# Tuning a two-helix minibinder against a DjlA-domain protein

Target, a co-chaperone DjlA N-terminal domain-containing protein from a Deltaproteobacteria bacterium: MSLAEFFRSLSNKVRFATWIEEEQIALLKIVDDLYRADGHYAAEELEDFRQKLSISAVYQEDLEHMPVDKAMSILKQDPRKLDLAYTILAEAIYSDGRFVREEREYLDQLITRYQLDGAQLEKRLNRELRKAGNEDLT

Starting binder: QEDEDEDEEFEEAKKEFRDMLAEAIEEIKSIIKKRRKEGGPFTPRDLRKILFLLNLLREAQEEFEEEEKRRRRRRQ

Computed backbone of the complex, before any changes:
């Protein structure tokens, strides 16, 4: 990872940490549903990811009380926040280095139902795939 | 030529680091200002956010120092 990419990644985490709580809950709801669709993620892995994004202040009951429709409505209000959400979703998908079929299927349904920009999201996914392949280069 | 391109990326990364630092500092200041207005101790959520942001800044500083060392070694 280049130094610029490293600091862009940190800057994105800082920006997400400054979102209001409802916006953080909205994105976490989508991430949580993505992980549940995978079926291979343990609760520990979900909690670890939430802590890495400064989301430890958002509890499981907050996620349970956030419908997907509402979460997507909140995220779509601001194009810059939606763009950051695409980045964070791609990072969540590749957190274990792979993009599995169940995650692909969930993501495709999400894109179709909420009319998201699939091309933008694919761009983020491809970037994360390249990072995963590059982590072992020396 | 490649050294010049790497120096430009390094200078750009320094600017992005300063911008990120400013954002993190402003968020920490906002939390502190809110506490002074309301009185009382920091909430557990506010403390966790402050500690998270400080840890991110520490990680950025460490990586910046390591990259600076790598660039010096390549120039020697």
């Amino acid at each position: 990872m280049s130094l610029a990419e490293f600091f862009r990644s940190l800057s994105n985490k800082v920006r997400f940490a400054t979102w209001i709580e409802e916006e953080q809950i909205a994105l976490l709801k989508i991430v949580d549903d993505l992980y549940r669709a995978d079926g291979h993620y343990a609760a520990e892995e979900l909690e670890d990811f939430r802590q890495k994004l400064s989301i430890s202040a958002v509890y499981q009951e907050d996620l349970e009380h956030m419908p997907v429709d509402k979460a997507m409505s909140i995220l779509k209000q601001d194009p810059r926040k939606l763009d950051l959400a695409y980045t964070i979703l791609a990072e969540a998908i590749y957190s274990d280095g792979r993009f599995v079929r169940e995650e692909r299927e969930y993501l495709d349904q999400l894109i179709t139902r909420y009319q998201l920009d699939g091309a933008q999201l694919e761009k983020r996914l491809n970037r994360e795939l390249r990072k995963a392949g590059n982590e072992d280069l020396t | 030529q490649e050294d010049e391109d790497e120096d430009e990326e390094f200078e750009e990364a320094k600017k992005e680091f300063r911008d990120m630092l400013a954002e993190a500092i402003e968020e920490i200041k906002s939390i502190i200002k809110k506490r002074r207005k309301e009185g009382g101790p920091f909430t557990p959520r506010d403390l966790r956010k402050i500690l998270f942001l400080l840890n991110l800044l520490r990680e950025a500083q460490e990586e910046f120092e390591e990259e600076e060392k790598r660039r010096r070694r390549r120039r020697q």

The site was largely helical, running from the target's hydrophobic L3, F6, F7 and L10, past V14 and A17, to T18, E21 and a loop around S54. Both helices of the 76-residue binder lay against it.

All structures and binding outcomes here were computed, and none was measured. Each variant was built on the best design so far, called the reference, and compared with it. Substitutions always refer to the binder.

## Along the target's first helix

With A13N/E27D/E67K, predicted binding went down. In the reference, binder A13 and E67 rested against target L3, and binder E27 against target T18. The variant could not be placed reliably. A polar amide beside a leucine, a shortened acid or a charge reversal could each have been responsible.

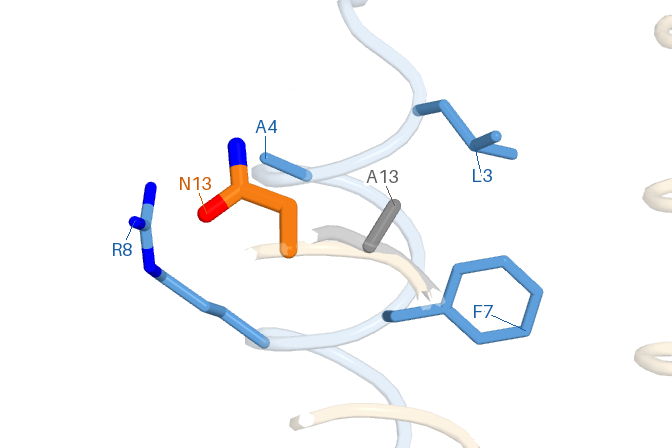
A13N overlaid on the reference pose near target L3, A4, F7 and R8, with the old side chain gray, the new one orange and target residues blue. Throughout, dashed lines are the polar contacts of just the one model drawn; the text counts only contacts that most of the models share.

According to the prediction, F10Y/E16K/A24F bound about as well as the reference. Binder Y10 reached target F7 as well as L3, and binder F24 covered target V14 and A17. Binder K16 gave up the salt bridge to target R8, which binder E9 took over, while binder L53 lost its packing on target V14. Gains and losses may have cancelled, and the starting design remained the reference.

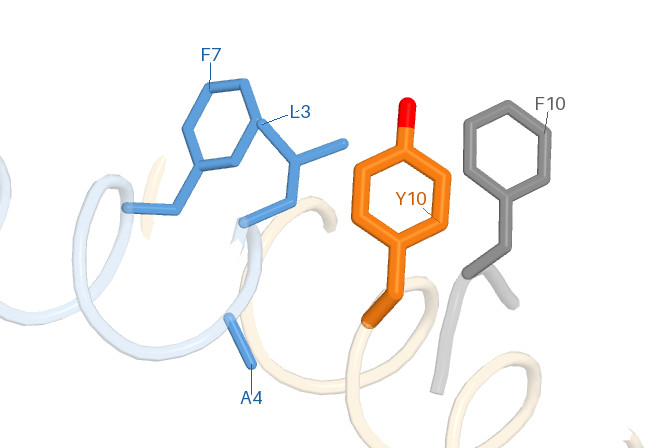
F10Y beside target L3, A4 and F7.

For E16D/M20K/E59N, the computed direction of binding was downward. Binder E16 had paired with target R8, binder M20 had lain across target L10, S11 and V14, and binder E59 had grazed target F6 and L10. No dependable pose emerged. Burying a lysine where methionine met hydrophobic side chains was a plausible cost, though it was never tested alone.

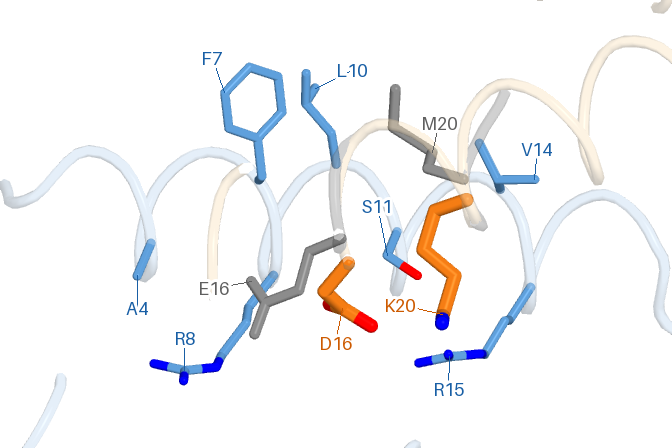
M20K and E16D overlaid on the reference pose, with target F7, R8, L10, S11 and V14 among the residues drawn.

E27L/E59W/E63F was predicted to be a poorer binder than the reference. It replaced the glutamates facing target T18 and the L3/F6/L10 patch with hydrophobic residues, and its placement became uncertain. Aromatic rings can suit such a patch, but these may have been too bulky, or the change beside target T18 may have dominated.

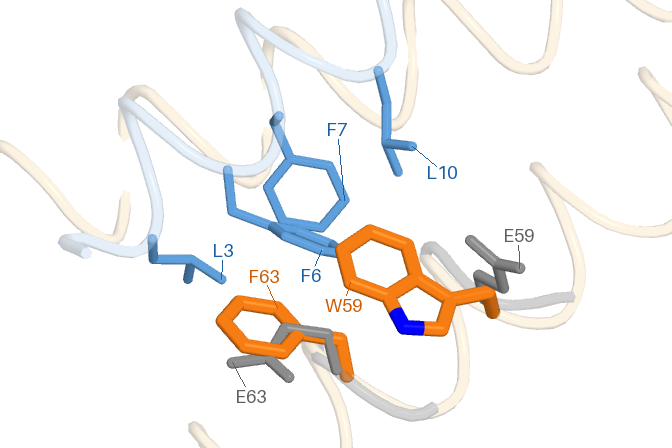
E63F and E59W overlaid on the reference pose near target L3, F6, F7 and L10.

## The polar contacts

Modelled binding fell with R45E/K49Y/E67Q. Binder R45 had formed a salt bridge with target E21 and a hydrogen bond to the target A57 backbone. Binder K49 had bonded to the target A17 backbone, and binder E67 had touched target L3. The variant found no convincing pose, possibly because binder E45 set one acid against another.

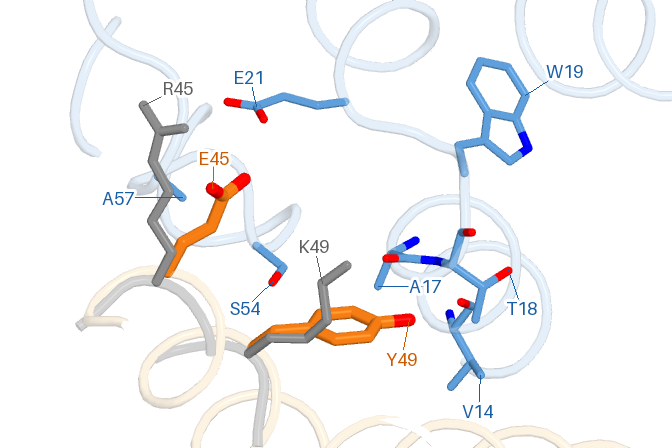
R45E and K49Y overlaid on the reference pose, with target A17, T18, E21 and A57 among their neighbours.

The E27Q variant was predicted to bind less well than the reference. Binder E27 had packed against target T18, and exchanging its carboxylate for an amide of nearly the same size left the complex unresolved. This single substitution suggested that the charge mattered, although the contacts did not show why.

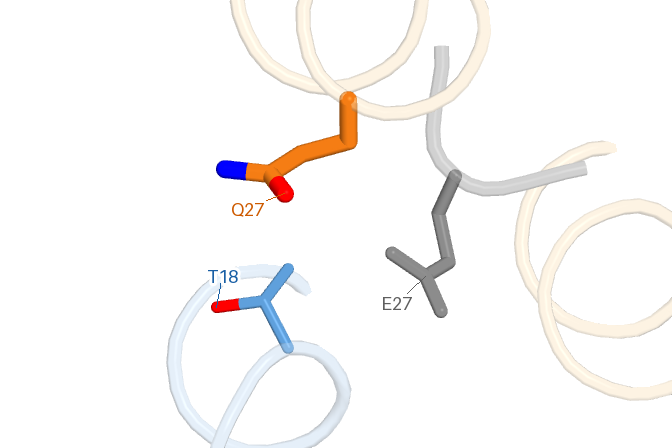
E27Q beside target T18.

For E16L/K49T/E67L, predicted binding moved in neither direction. Binder L16 traded the salt bridge with target R8 for packing on target A4 and F7. Binder T49 lost the backbone hydrogen bond and only brushed target A17, while binder L67 still met target L3. Both polar bonds therefore seemed dispensable in this combination, perhaps offset by the new packing. The reference was unchanged.

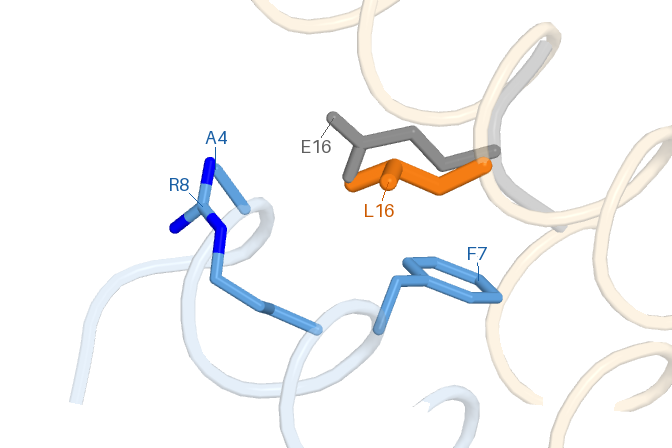
E16L beside target A4, F7 and R8.

R45K/R48K/E59Q was likely a weaker binder than the reference, by the calculation. Binder R45 had engaged target E21, binder R48 had skimmed target S56 and A57, and binder E59 had lain near target F6 and L10. No trustworthy pose was obtained. Lysine keeps arginine's charge but lacks its reach and broad hydrogen-bonding head, which may have mattered, as may the loss of the glutamate.

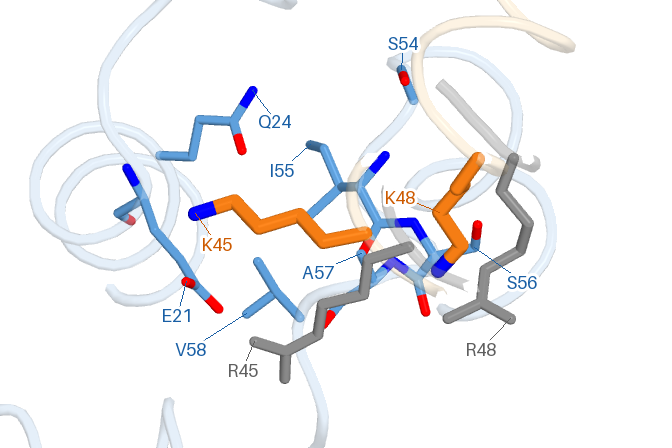
R45K and R48K overlaid on the reference pose near target E21, Q24 and residues S54 to V58.

## Around target V14 and A17

With A24D, expected binding dropped. Binder A24 had only lightly touched target V14, yet the aspartate variant had no clear placement. Since the much larger phenylalanine had been accommodated here alongside other substitutions, the likelier problem was a charge against a hydrophobic surface.

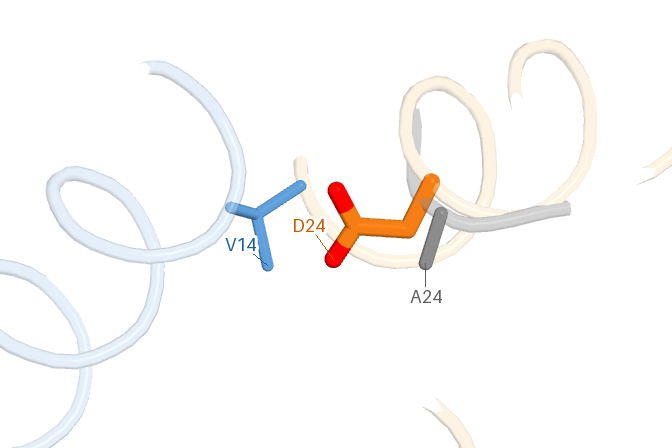
A24D overlaid on the reference pose beside target V14.

The prediction had L53V binding worse than the reference. Binder L53 had packed on target V14, and with valine the model no longer settled on a pose. Valine is also hydrophobic, but it is shorter and less favorable in a helix, so either reach or helix stability may have suffered.

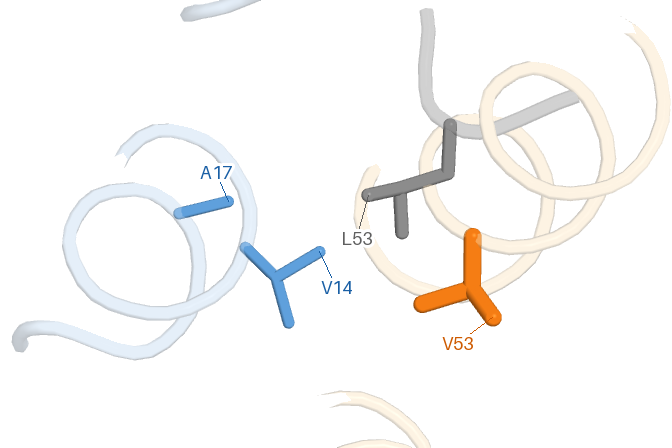
L53V beside target V14 and A17.

For E16R/E27D/L56F, computed binding pointed downward, and the arrangement of the complex was uncertain. Binder R16 brought a like charge toward target R8, although lysine there had been tolerated in another combination. Binder F56 put a rigid ring where leucine had fitted against target K13 and V14. Binder D27 again altered the contact with target T18, so the cause remained ambiguous.

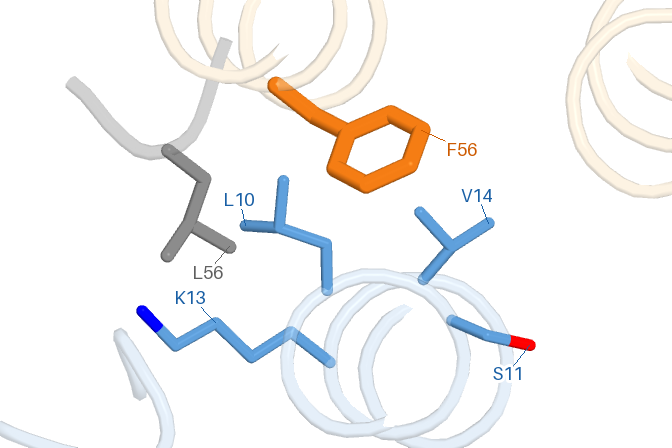
L56F beside target L10, S11, K13 and V14.

F52Y was predicted to be a better binder than the reference. Binder F52 had packed on target A17, L53 and S54. Tyrosine kept the target A17 contact, shifted toward target I55 and formed a hydrogen bond to the target K52 backbone. Binder R45 lost its bond to the target A57 backbone. The added hydroxyl probably suited this boundary between hydrophobic surface and exposed backbone. This variant became the reference.

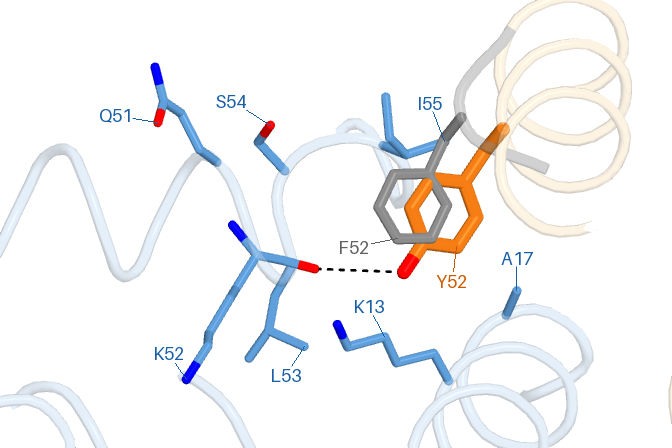
F52Y among target K13, A17 and residues Q51 to I55.

## The flanks and outer surface

With E27R/E59D/E63L, predicted binding fell sharply. In the reference, binder E27 met target T18, binder E59 grazed target L10, and binder E63 lay on target L3, F6 and F7. The variant could not be positioned with any certainty. The charge reversal at binder position 27 was a suspect, given E27Q, but the other substitutions could have contributed.

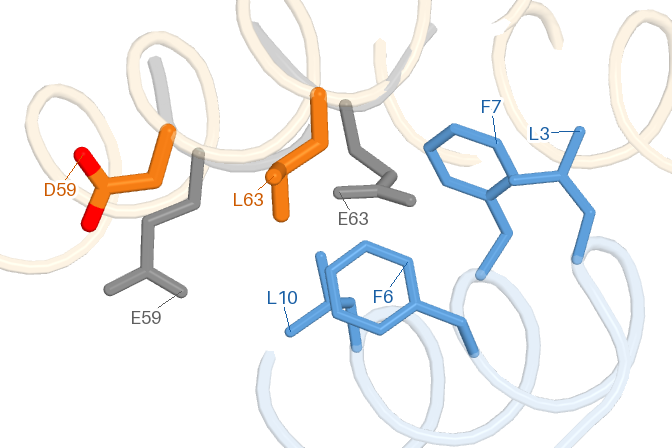
E63L and E59D overlaid on the reference pose near target L3, F6, F7 and L10.

According to the model, F17Y/E23L/R71Y bound better than the reference. Binder Y17 kept the packing on target F7, and position 71 made no lasting contact before or after. Binder L23 packed on target S11 and R15, which glutamate had merely brushed. Binder R48 gained a hydrogen bond to target S56, while binder M20 and L56 lost packing on target V14. Leucine's closer fit may have helped, but its share could not be isolated. All three substitutions were carried forward.

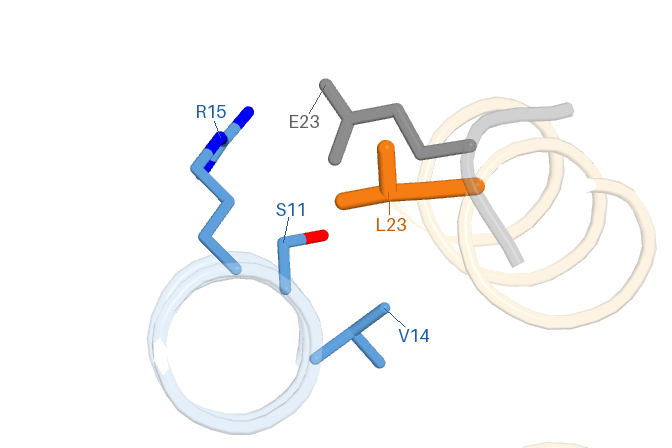
E23L beside target S11, V14 and R15.

For E16A/N55S/E62A, the direction of predicted binding was upward. Binder A16 still packed on target A4 and F7 but gave up the salt bridge to target R8, and the bond from binder R48 to target S56 disappeared. Binder positions 55 and 62 had no stable target contact in either form. The contacts did not explain the gain, though alanine's preference for helices might have played a part. This variant became the reference.

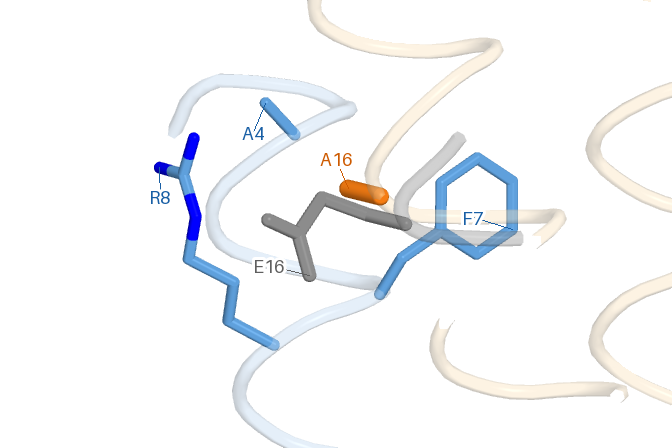
E16A beside target A4, F7 and R8.

R35A was predicted to be on par with the reference. Neither arginine nor alanine at this helix 1 position made steady contact with the target, which probably explained the indifference. The substitution was not kept.

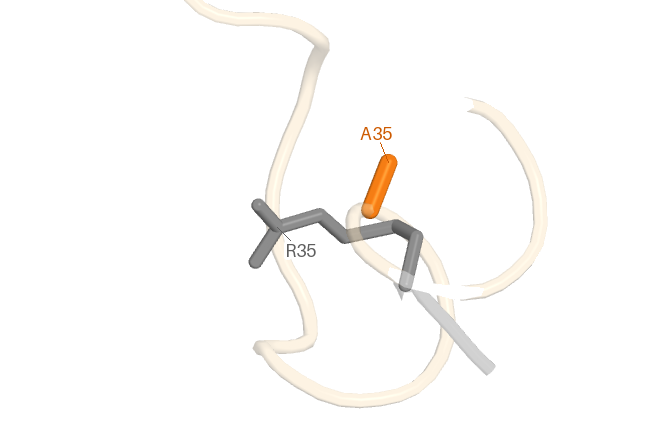
R35A, with no target residue close enough to be drawn.

## The assembled interface

The best design carried E16A/F17Y/E23L/F52Y/N55S/E62A/R71Y. It had a confidently modelled interface and was predicted to bind far better than the start.

Final binder: QEDEDEDEEFEEAKKAYRDMLALAIEEIKSIIKKRRKEGGPFTPRDLRKILYLLSLLREAQAEFEEEEKRYRRRRQ

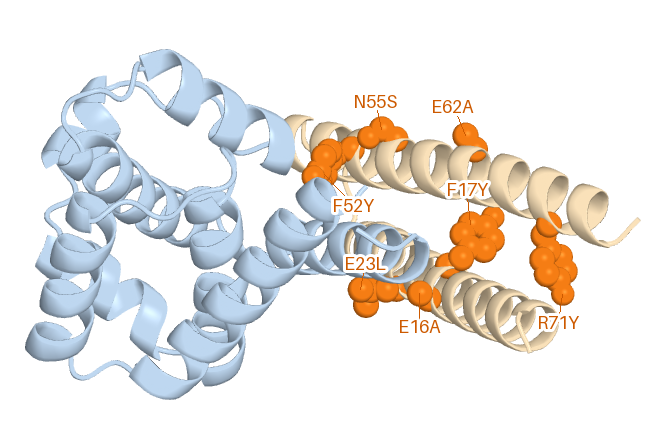
The whole final complex, with the target pale blue, the binder pale orange and side chains that differ from the start as orange spheres.

## What this target wants

The predictions favored a largely hydrophobic face along the target's first helix. Binder A13, A16, Y17, A60 and F64 covered target L3, A4 and F7, with binder E63 and E67 alongside. Binder M20, L23, A24, L53 and L56 lined the stretch from target L10 to R15. Single substitutions argued for keeping leucine at binder position 53 and avoiding an acid at 24.

At the polar end, the predictions favored tyrosine at binder position 52, where a ring could pack on target A17 while its hydroxyl reached the target backbone. They also favored glutamate at 27, beside target T18, since every variant that replaced it fared worse. Arginine at 45, opposite target E21, looked worth keeping, as did glutamates at 59 and 63, though these were only changed in combinations.

Binder position 16 did not need a salt bridge to target R8, which binder E12 supplied in the final design. Overall, the predictions favored preserving close packing and adding a well-placed hydrogen bond, while avoiding new charges against the target's hydrophobic strip.